Student: The target is a helix-turn-helix domain-containing protein from Streptomyces.

Target sequence: MSVHLLFAAADLSPRQVTPLQKLALMKIADSADDQTRISTPTLQRIASWAGVSENQADEIVWELAESGLLAVDRHEDEVSYRVFPDGVPSLRHR

Starting nanobody, numbered sequentially: DVQLVESGGGLVQPGGSLRLSCAASGRTSDTRLMGWFRQAPGKEREFVVAIFRSGRTFDAVSLEGRFTISRDNAKNTVYLQINSLRPEDTAVYYCASARFVFPGELDLEENYGYWGQGTLVTVSS

Predicted complex (target, then binder):
Amino acid sequence: MSVHLLFAAADLSPRQVTPLQKLALMKIADSADDQTRISTPTLQRIASWAGVSENQADEIVWELAESGLLAVDRHEDEVSYRVFPDGVPSLRHR
Amino acid sequence: DVQLVESGGGLVQPGGSLRLSCAASGRTSDTRLMGWFRQAPGKEREFVVAIFRSGRTFDAVSLEGRFTISRDNAKNTVYLQINSLRPEDTAVYYCASARFVFPGELDLEENYGYWGQGTLVTVSS
Repeated sequence: MSVHLLFAAADLSPRQVTPLQKLALMKIADSADDQTRISTPTLQRIASWAGVSENQADEIVWELAESGLLAVDRHEDEVSYRVFPDGVPSLRHR
Repeated sequence: DVQLVESGGGLVQPGGSLRLSCAASGRTSDTRLMGWFRQAPGKEREFVVAIFRSGRTFDAVSLEGRFTISRDNAKNTVYLQINSLRPEDTAVYYCASARFVFPGELDLEENYGYWGQGTLVTVSS
């Protein structure tokens, strides 16, 4: 869906992400809308792309969120992401 | 869904210390980011500090480290240690669990979807 966001994720350095974190983020970015950055891949698809279990993919998603590369929006039984491989707009506490 | 129950509030003297607890029960996937807010009389509720399941923390700059958060993931419980208490720390303290995790917005209360009923801390001589 977004080649721009996919390449931004791929360009992250080893100091920013581990290989598995990069693969997961690249899948989320691949599925993202270029304008909204919103992406809704299933956890199963993220896991398959990164070559890990779904439990491992879930942990990786939260590591990415802690690093500021990913927003996670959980509403009922649905999960969506917003991907920021190129940086997050400045807010109160960044 | 998750339920949050705060405890440990009470009356303390200036310069004292207090430790608040927040026990979470229910869906543990909803406790990945938990935090503390407080509301002083006549003021808006304000962010104090938050902690990820990993143990990584984020605190309000204005509180200058007097508030220390920790968690015990085995007990699904988050703690707030408040040191060097001042009268302006008098507030109802609320535990909360994030529904949204947005980079740069970890302190916005609208991103927290589950709340406890609060525990009152009163600091007076």

Tutor: All structures and binding effects discussed here are computed predictions, not measurements.

Student: What does F52R+R99I+D107K do to the starting design?

Tutor: It is a much poorer predicted binder. Originally, binder F52 in CDR2 rests against target E66, while in CDR3, R99 makes a backbone hydrogen bond with target R74 and D107 hydrogen-bonds to target H93. The variant has no reliable placement on the target, and no single substitution can be blamed. The starting design remains the template, the best design so far, on which each variant is built.

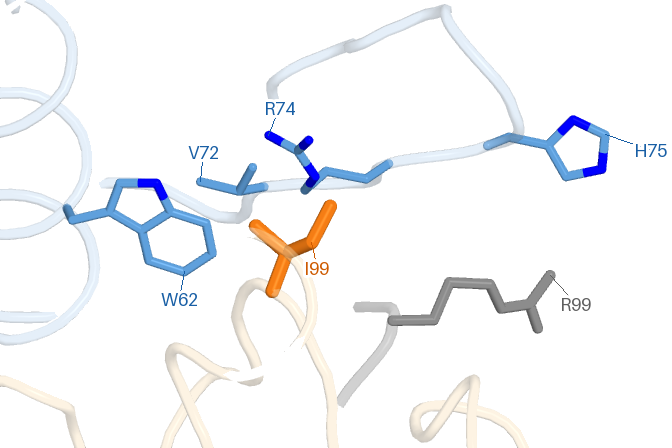
R99I, laid onto the starting pose near target W62, V72, R74 and H75, with the old side chain gray, the new one orange and target residues blue. Dashes in these pictures mark polar contacts in a single prediction; the discussion ignores those that don't recur across predictions.

Student: What about F100R in CDR3?

Tutor: It is predicted to strengthen binding. Both side chains lie against D73 on a target strand, but a positively charged arginine plausibly suits that acidic neighbor better than phenylalanine does. The gain comes despite binder F102 losing contact with target R82, and binder P103 with target V88. F100R enters the template.

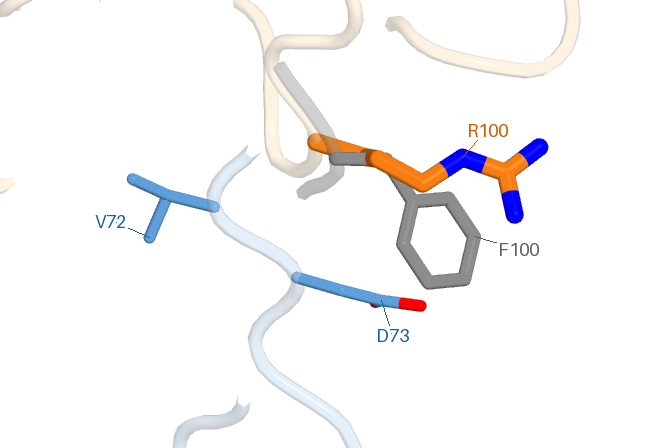
F100R beside target V72 and D73.

Student: And F102L, further along CDR3?

Tutor: Predicted binding is about the same. Leucine sits against target A71 as phenylalanine does, so this contact apparently needs no aromatic ring. Binder R56 stops pressing against target E66, with no evident cost. The template keeps F102.

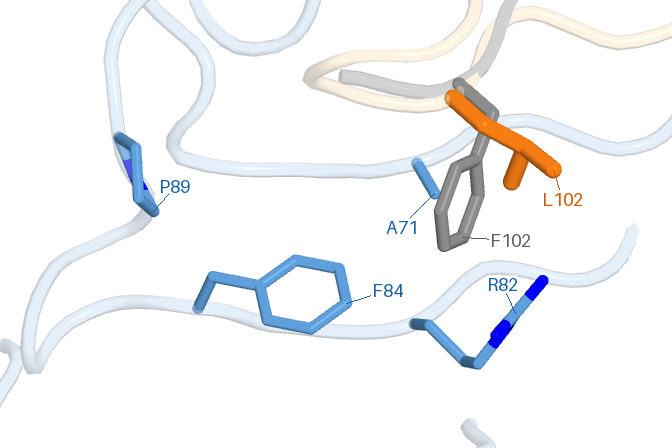
F102L among target A71, R82, F84 and P89.

Student: How does F102I fare?

Tutor: The modelled interface improves. The partner is still target A71, a small nonpolar residue on a strand. Isoleucine branches closer to the backbone than leucine and may fit more snugly, though the contacts alone do not explain the difference. F102I is carried forward.

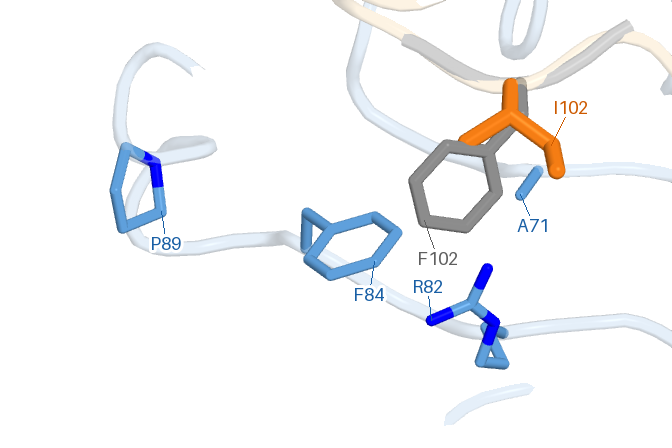
F102I with target A71, R82, F84 and P89.

Student: What happens with I102D?

Tutor: Predicted binding is weaker. Aspartate keeps the contact with target A71 and adds a salt bridge to target R82. Presumably that bridge does not repay the cost of moving a charged group out of water and against a nonpolar surface. I102 stays.

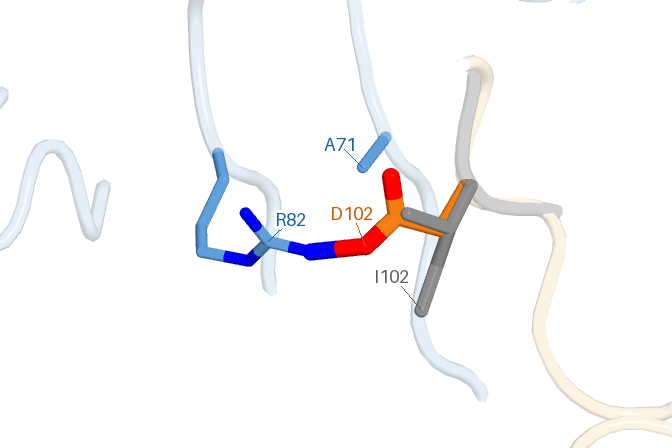
I102D next to target A71 and R82.

Student: How about R99K in CDR3?

Tutor: It makes little difference to predicted binding. In this template, binder R99 has a salt bridge to target D73 as well as its backbone bond to target R74. Lysine keeps only the backbone bond, and binder S29 also loses a backbone hydrogen bond to R74. The bridge seems dispensable, but the template is unchanged.

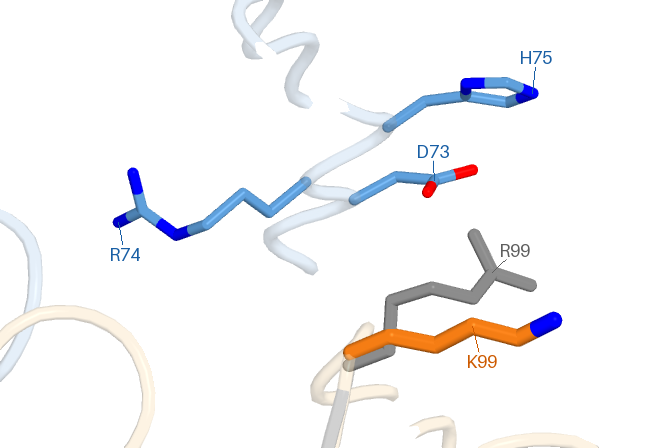
R99K alongside target D73, R74 and H75.

Student: What comes of R32K+R100Y+P103W?

Tutor: The modelled interface deteriorates sharply, leaving no trustworthy pose. In the template, R32 in CDR1 pairs with target D58 and leans on target W62, R100 meets target D73, and P103 nestles among target G68, L70, A71, F84 and V88. Tryptophan might crowd that spot, but with the other sites altered too, the cause is uncertain. None is kept.

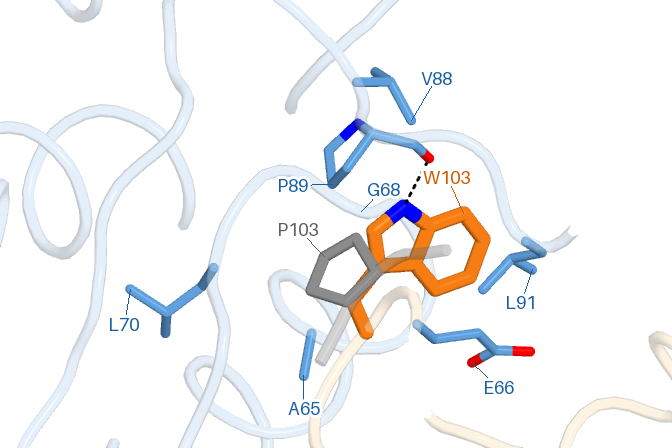
P103W near target A65, E66, G68, L70, V88, P89 and L91.

Student: R99D reverses a charge. What is the result?

Tutor: Predicted binding holds level. The salt bridge to target D73 goes, while the backbone bond to target R74 survives, as it needs no particular side chain. Elsewhere, binder R27 gains a salt bridge to target D77 and binder R56 a hydrogen bond to the backbone of target E66, which may offset any loss. R99 stays.

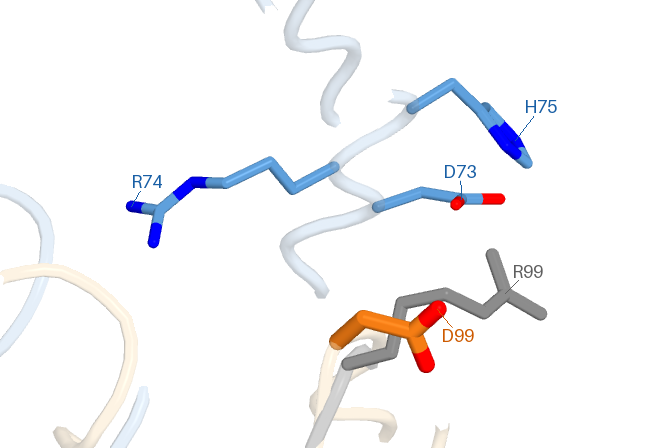
R99D by target D73, R74 and H75.

Student: And I102Y?

Tutor: This is a comparable predicted binder. Tyrosine covers target A71 as isoleucine does, so there is evidently room for a ring with a hydroxyl. The contacts do not reveal why tyrosine matches isoleucine when phenylalanine falls short. The template retains I102.

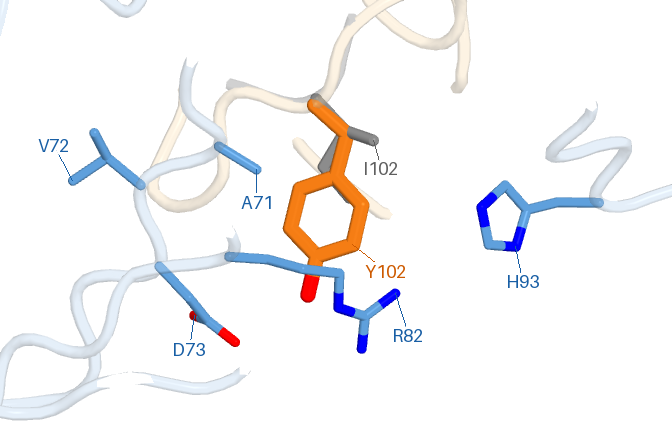
I102Y with target A71, V72, D73, R82 and H93.

Student: What does R99Y do?

Tutor: Predicted binding is essentially unchanged, so it is not adopted. Again the bridge to target D73 disappears and the backbone bond to target R74 persists. With basic, acidic and aromatic replacements all tolerated, this position seems to work mainly through its main chain.

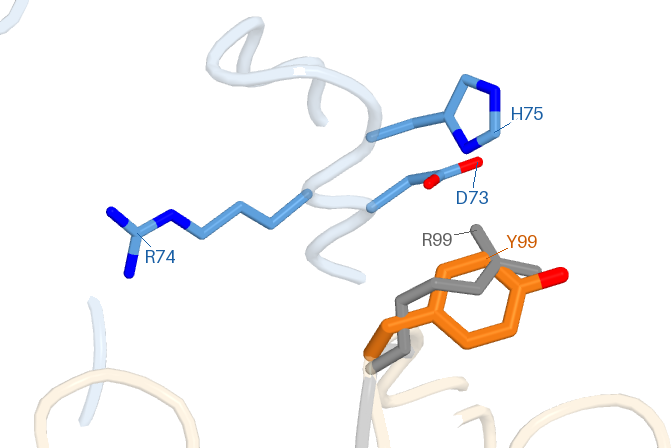
R99Y near target D73, R74 and H75.

Student: And the combination R27T+R99Y+E105T?

Tutor: It is predicted to weaken binding. In CDR1, R27 grazes target E76, whereas threonine makes no lasting contact. In CDR3, E105 has a salt bridge to target R94, whereas threonine only brushes target L91 and R92. Y99 keeps the backbone bond and is neutral alone, so suspicion falls on the other substitutions, separately or together. The template stands.

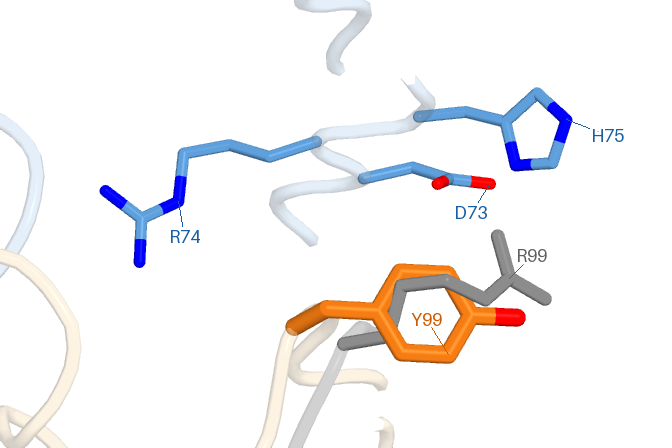
R99Y, from the combined variant, beside target D73, R74 and H75.

Student: What about F58L in CDR2?

Tutor: The modelled interface is no better or worse. Neither side chain consistently reaches the target. Binder R56 gains a hydrogen bond to the backbone of target E66, and binder L108 meets target R92, without a net benefit. F58 stays.

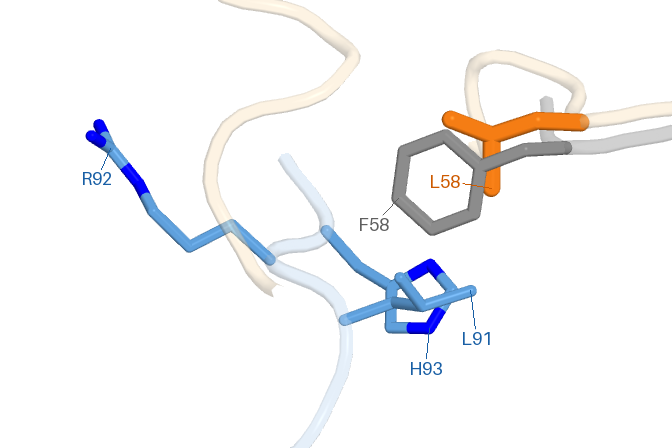
F58L with target L91, R92 and H93.

Student: How does I102N compare with the template?

Tutor: Predicted binding is far weaker. Isoleucine sits firmly against target A71, but asparagine only skims A71 and R82, and the binder shifts on the target. Together with aspartate, this suggests that short polar side chains lack the nonpolar surface needed here. Aspartate's salt bridge may explain its smaller loss. I102 is retained.

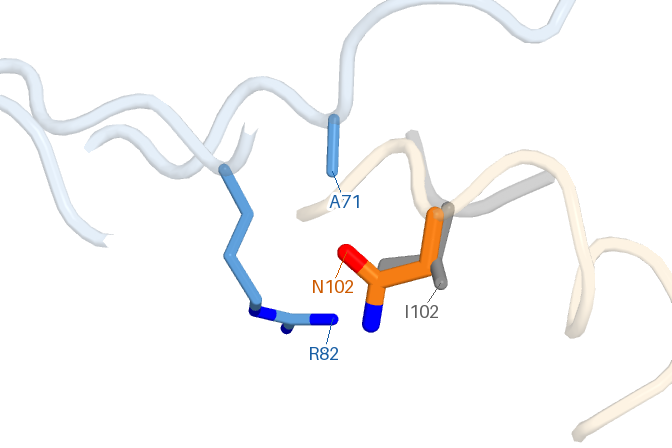
I102N by target A71 and R82.

Student: What is the effect of F58R?

Tutor: There is no appreciable change in predicted binding. Like phenylalanine, arginine finds no regular partner on the target, so its charge probably has little to act on. The template stays as it is.

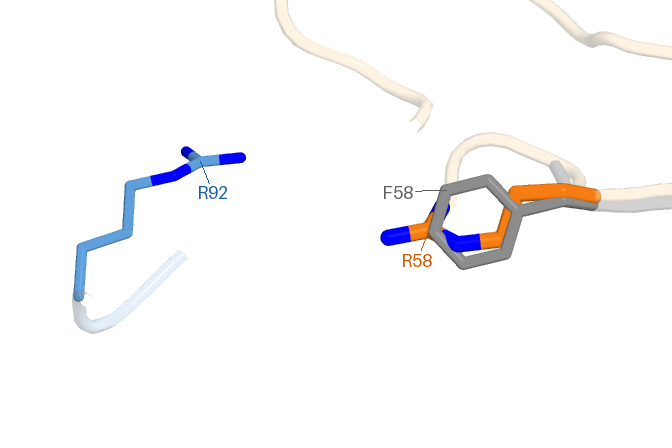
F58R and target R92.

Student: And S54M+F58Y+E105V?

Tutor: That is a much poorer predicted binder. In CDR2, S54's hydrogen bond to target E66 gives way to methionine lying against E66, with a backbone hydrogen bond. Y58 reaches target R92 and H93, while V105 loses the salt bridge to target R94 and finds no replacement.

Nearby, binder R56 gains its bond to the E66 backbone, binder S29 changes how it bonds to target R74, and binder R27 approaches R74, positive against positive. That repulsion or the lost bridge could hurt, but neither is isolated. Nothing is carried forward.

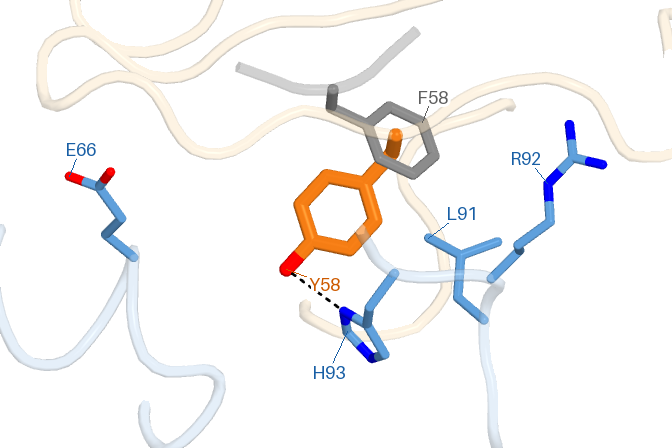
F58Y, from the combined variant, with target E66, L91, R92 and H93.

Student: What does F58Y do alone?

Tutor: Predicted binding stays about level, and F58 remains. Here tyrosine, like phenylalanine, has no persistent target contact. The preceding loss therefore probably involves S54M, E105V or the combination.

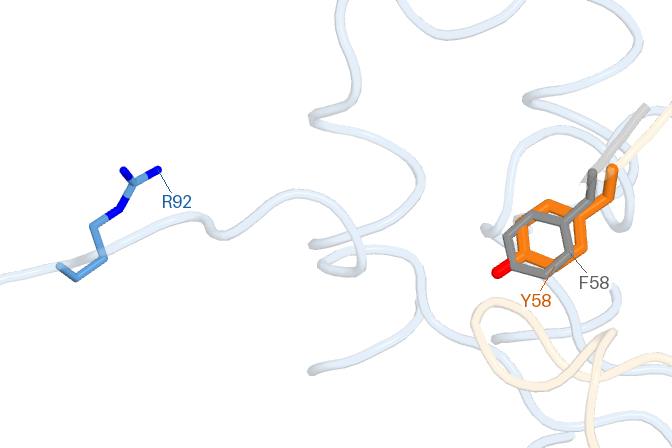
F58Y alone, with target R92.

Student: What happens with R32N+S54R+P103I?

Tutor: This variant is a better predicted binder. N32 gives up arginine's salt bridge to target D58, but keeps touching target W62 and adds a hydrogen bond to it. R54 trades serine's hydrogen bond to target E66 for contact with E63 and E66, including a salt bridge to E63. I103 lies against target E66 and G68, a narrower patch than proline covers.

Binder R53 now pairs with target D58, R27 pairs with target D77, and R56 bonds to the E66 backbone, while S29 loses its backbone bond to target R74. A better charge match to the target's acidic helix is a plausible reason, but the credit belongs to the set, all of which joins the template.

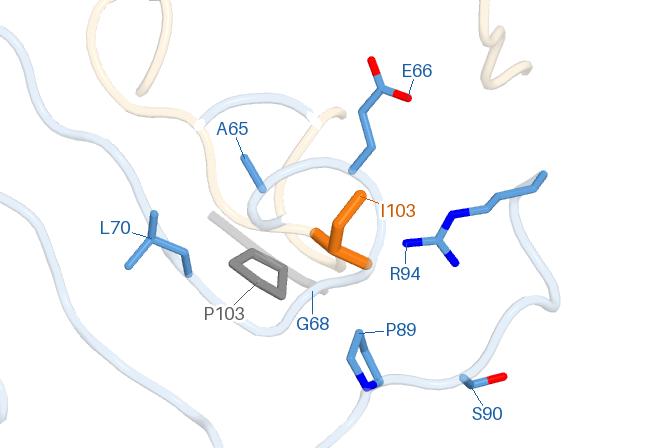
P103I near target A65, E66, G68, L70, P89, S90 and R94.

Student: How does R99K behave on this template?

Tutor: Predicted binding is again about the same. Lysine drops the bridge to target D73 and preserves the backbone bond to target R74, consistent with the main chain mattering most. R99 is kept.

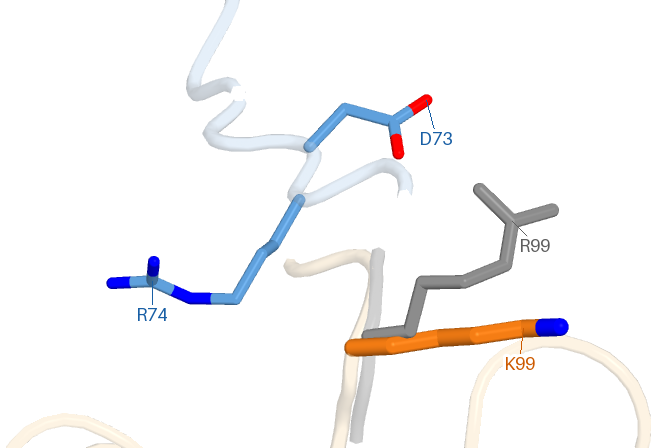
R99K beside target D73 and R74.

Student: And S29F+A98V+G104R?

Tutor: It is predicted to weaken binding greatly, and no dependable pose emerges. Phenylalanine removes the hydroxyl of binder S29, which hydrogen-bonds to target R74. A98 and G104 in CDR3 have no sustained target contact in the template, but larger residues there might distort the loop. These possibilities cannot be separated, and the variant is dropped.

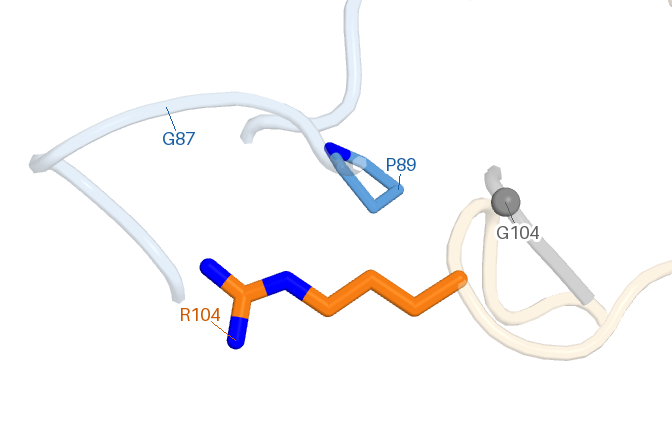
G104R near target G87 and P89.

Student: Which design is best overall?

Tutor: The template carrying R32N+S54R+F100R+F102I+P103I. It is a far better predicted binder than the start, with moderate confidence in the modelled interface.

Final sequence: DVQLVESGGGLVQPGGSLRLSCAASGRTSDTNLMGWFRQAPGKEREFVVAIFRRGRTFDAVSLEGRFTISRDNAKNTVYLQINSLRPEDTAVYYCASARRVIIGELDLEENYGYWGQGTLVTVSS

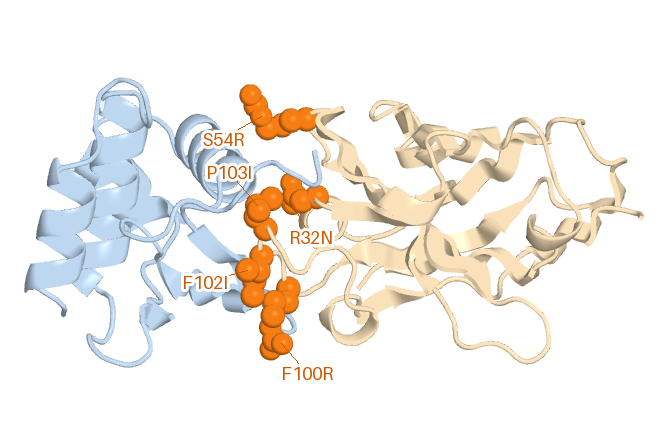
The final complex, with the target pale blue, the binder pale orange and side chains that differ from the start as orange spheres.

Student: What does this target want from a binder?

Tutor: The predictions favor a CDR3 that runs along the target's strand, with backbone hydrogen bonds from binder 99 to target R74 and from binder V101 to target V72. Position 99 accepts varied side chains. Position 100 favors arginine over phenylalanine beside target D73, with which it finally forms a salt bridge. Position 102 favors substantial nonpolar surface against target A71, with isoleucine best and tyrosine comparable.

On the acidic helix, the favored design sets binder R53 against target D58, R54 against E63, and R56 and I103 against E66, while binder N32, F52 and V101 surround target W62. In CDR1, S29 and D30 engage target R74, and R27 reaches target D77. These contacts are not individually tested.

The predictions argue against short polar residues at binder 102, even one that gains a salt bridge, and show nothing gained at binder 58. They also suggest caution about replacing binder E105 or adding bulk at binder 29, 98 and 104, though that evidence comes only from combined substitutions.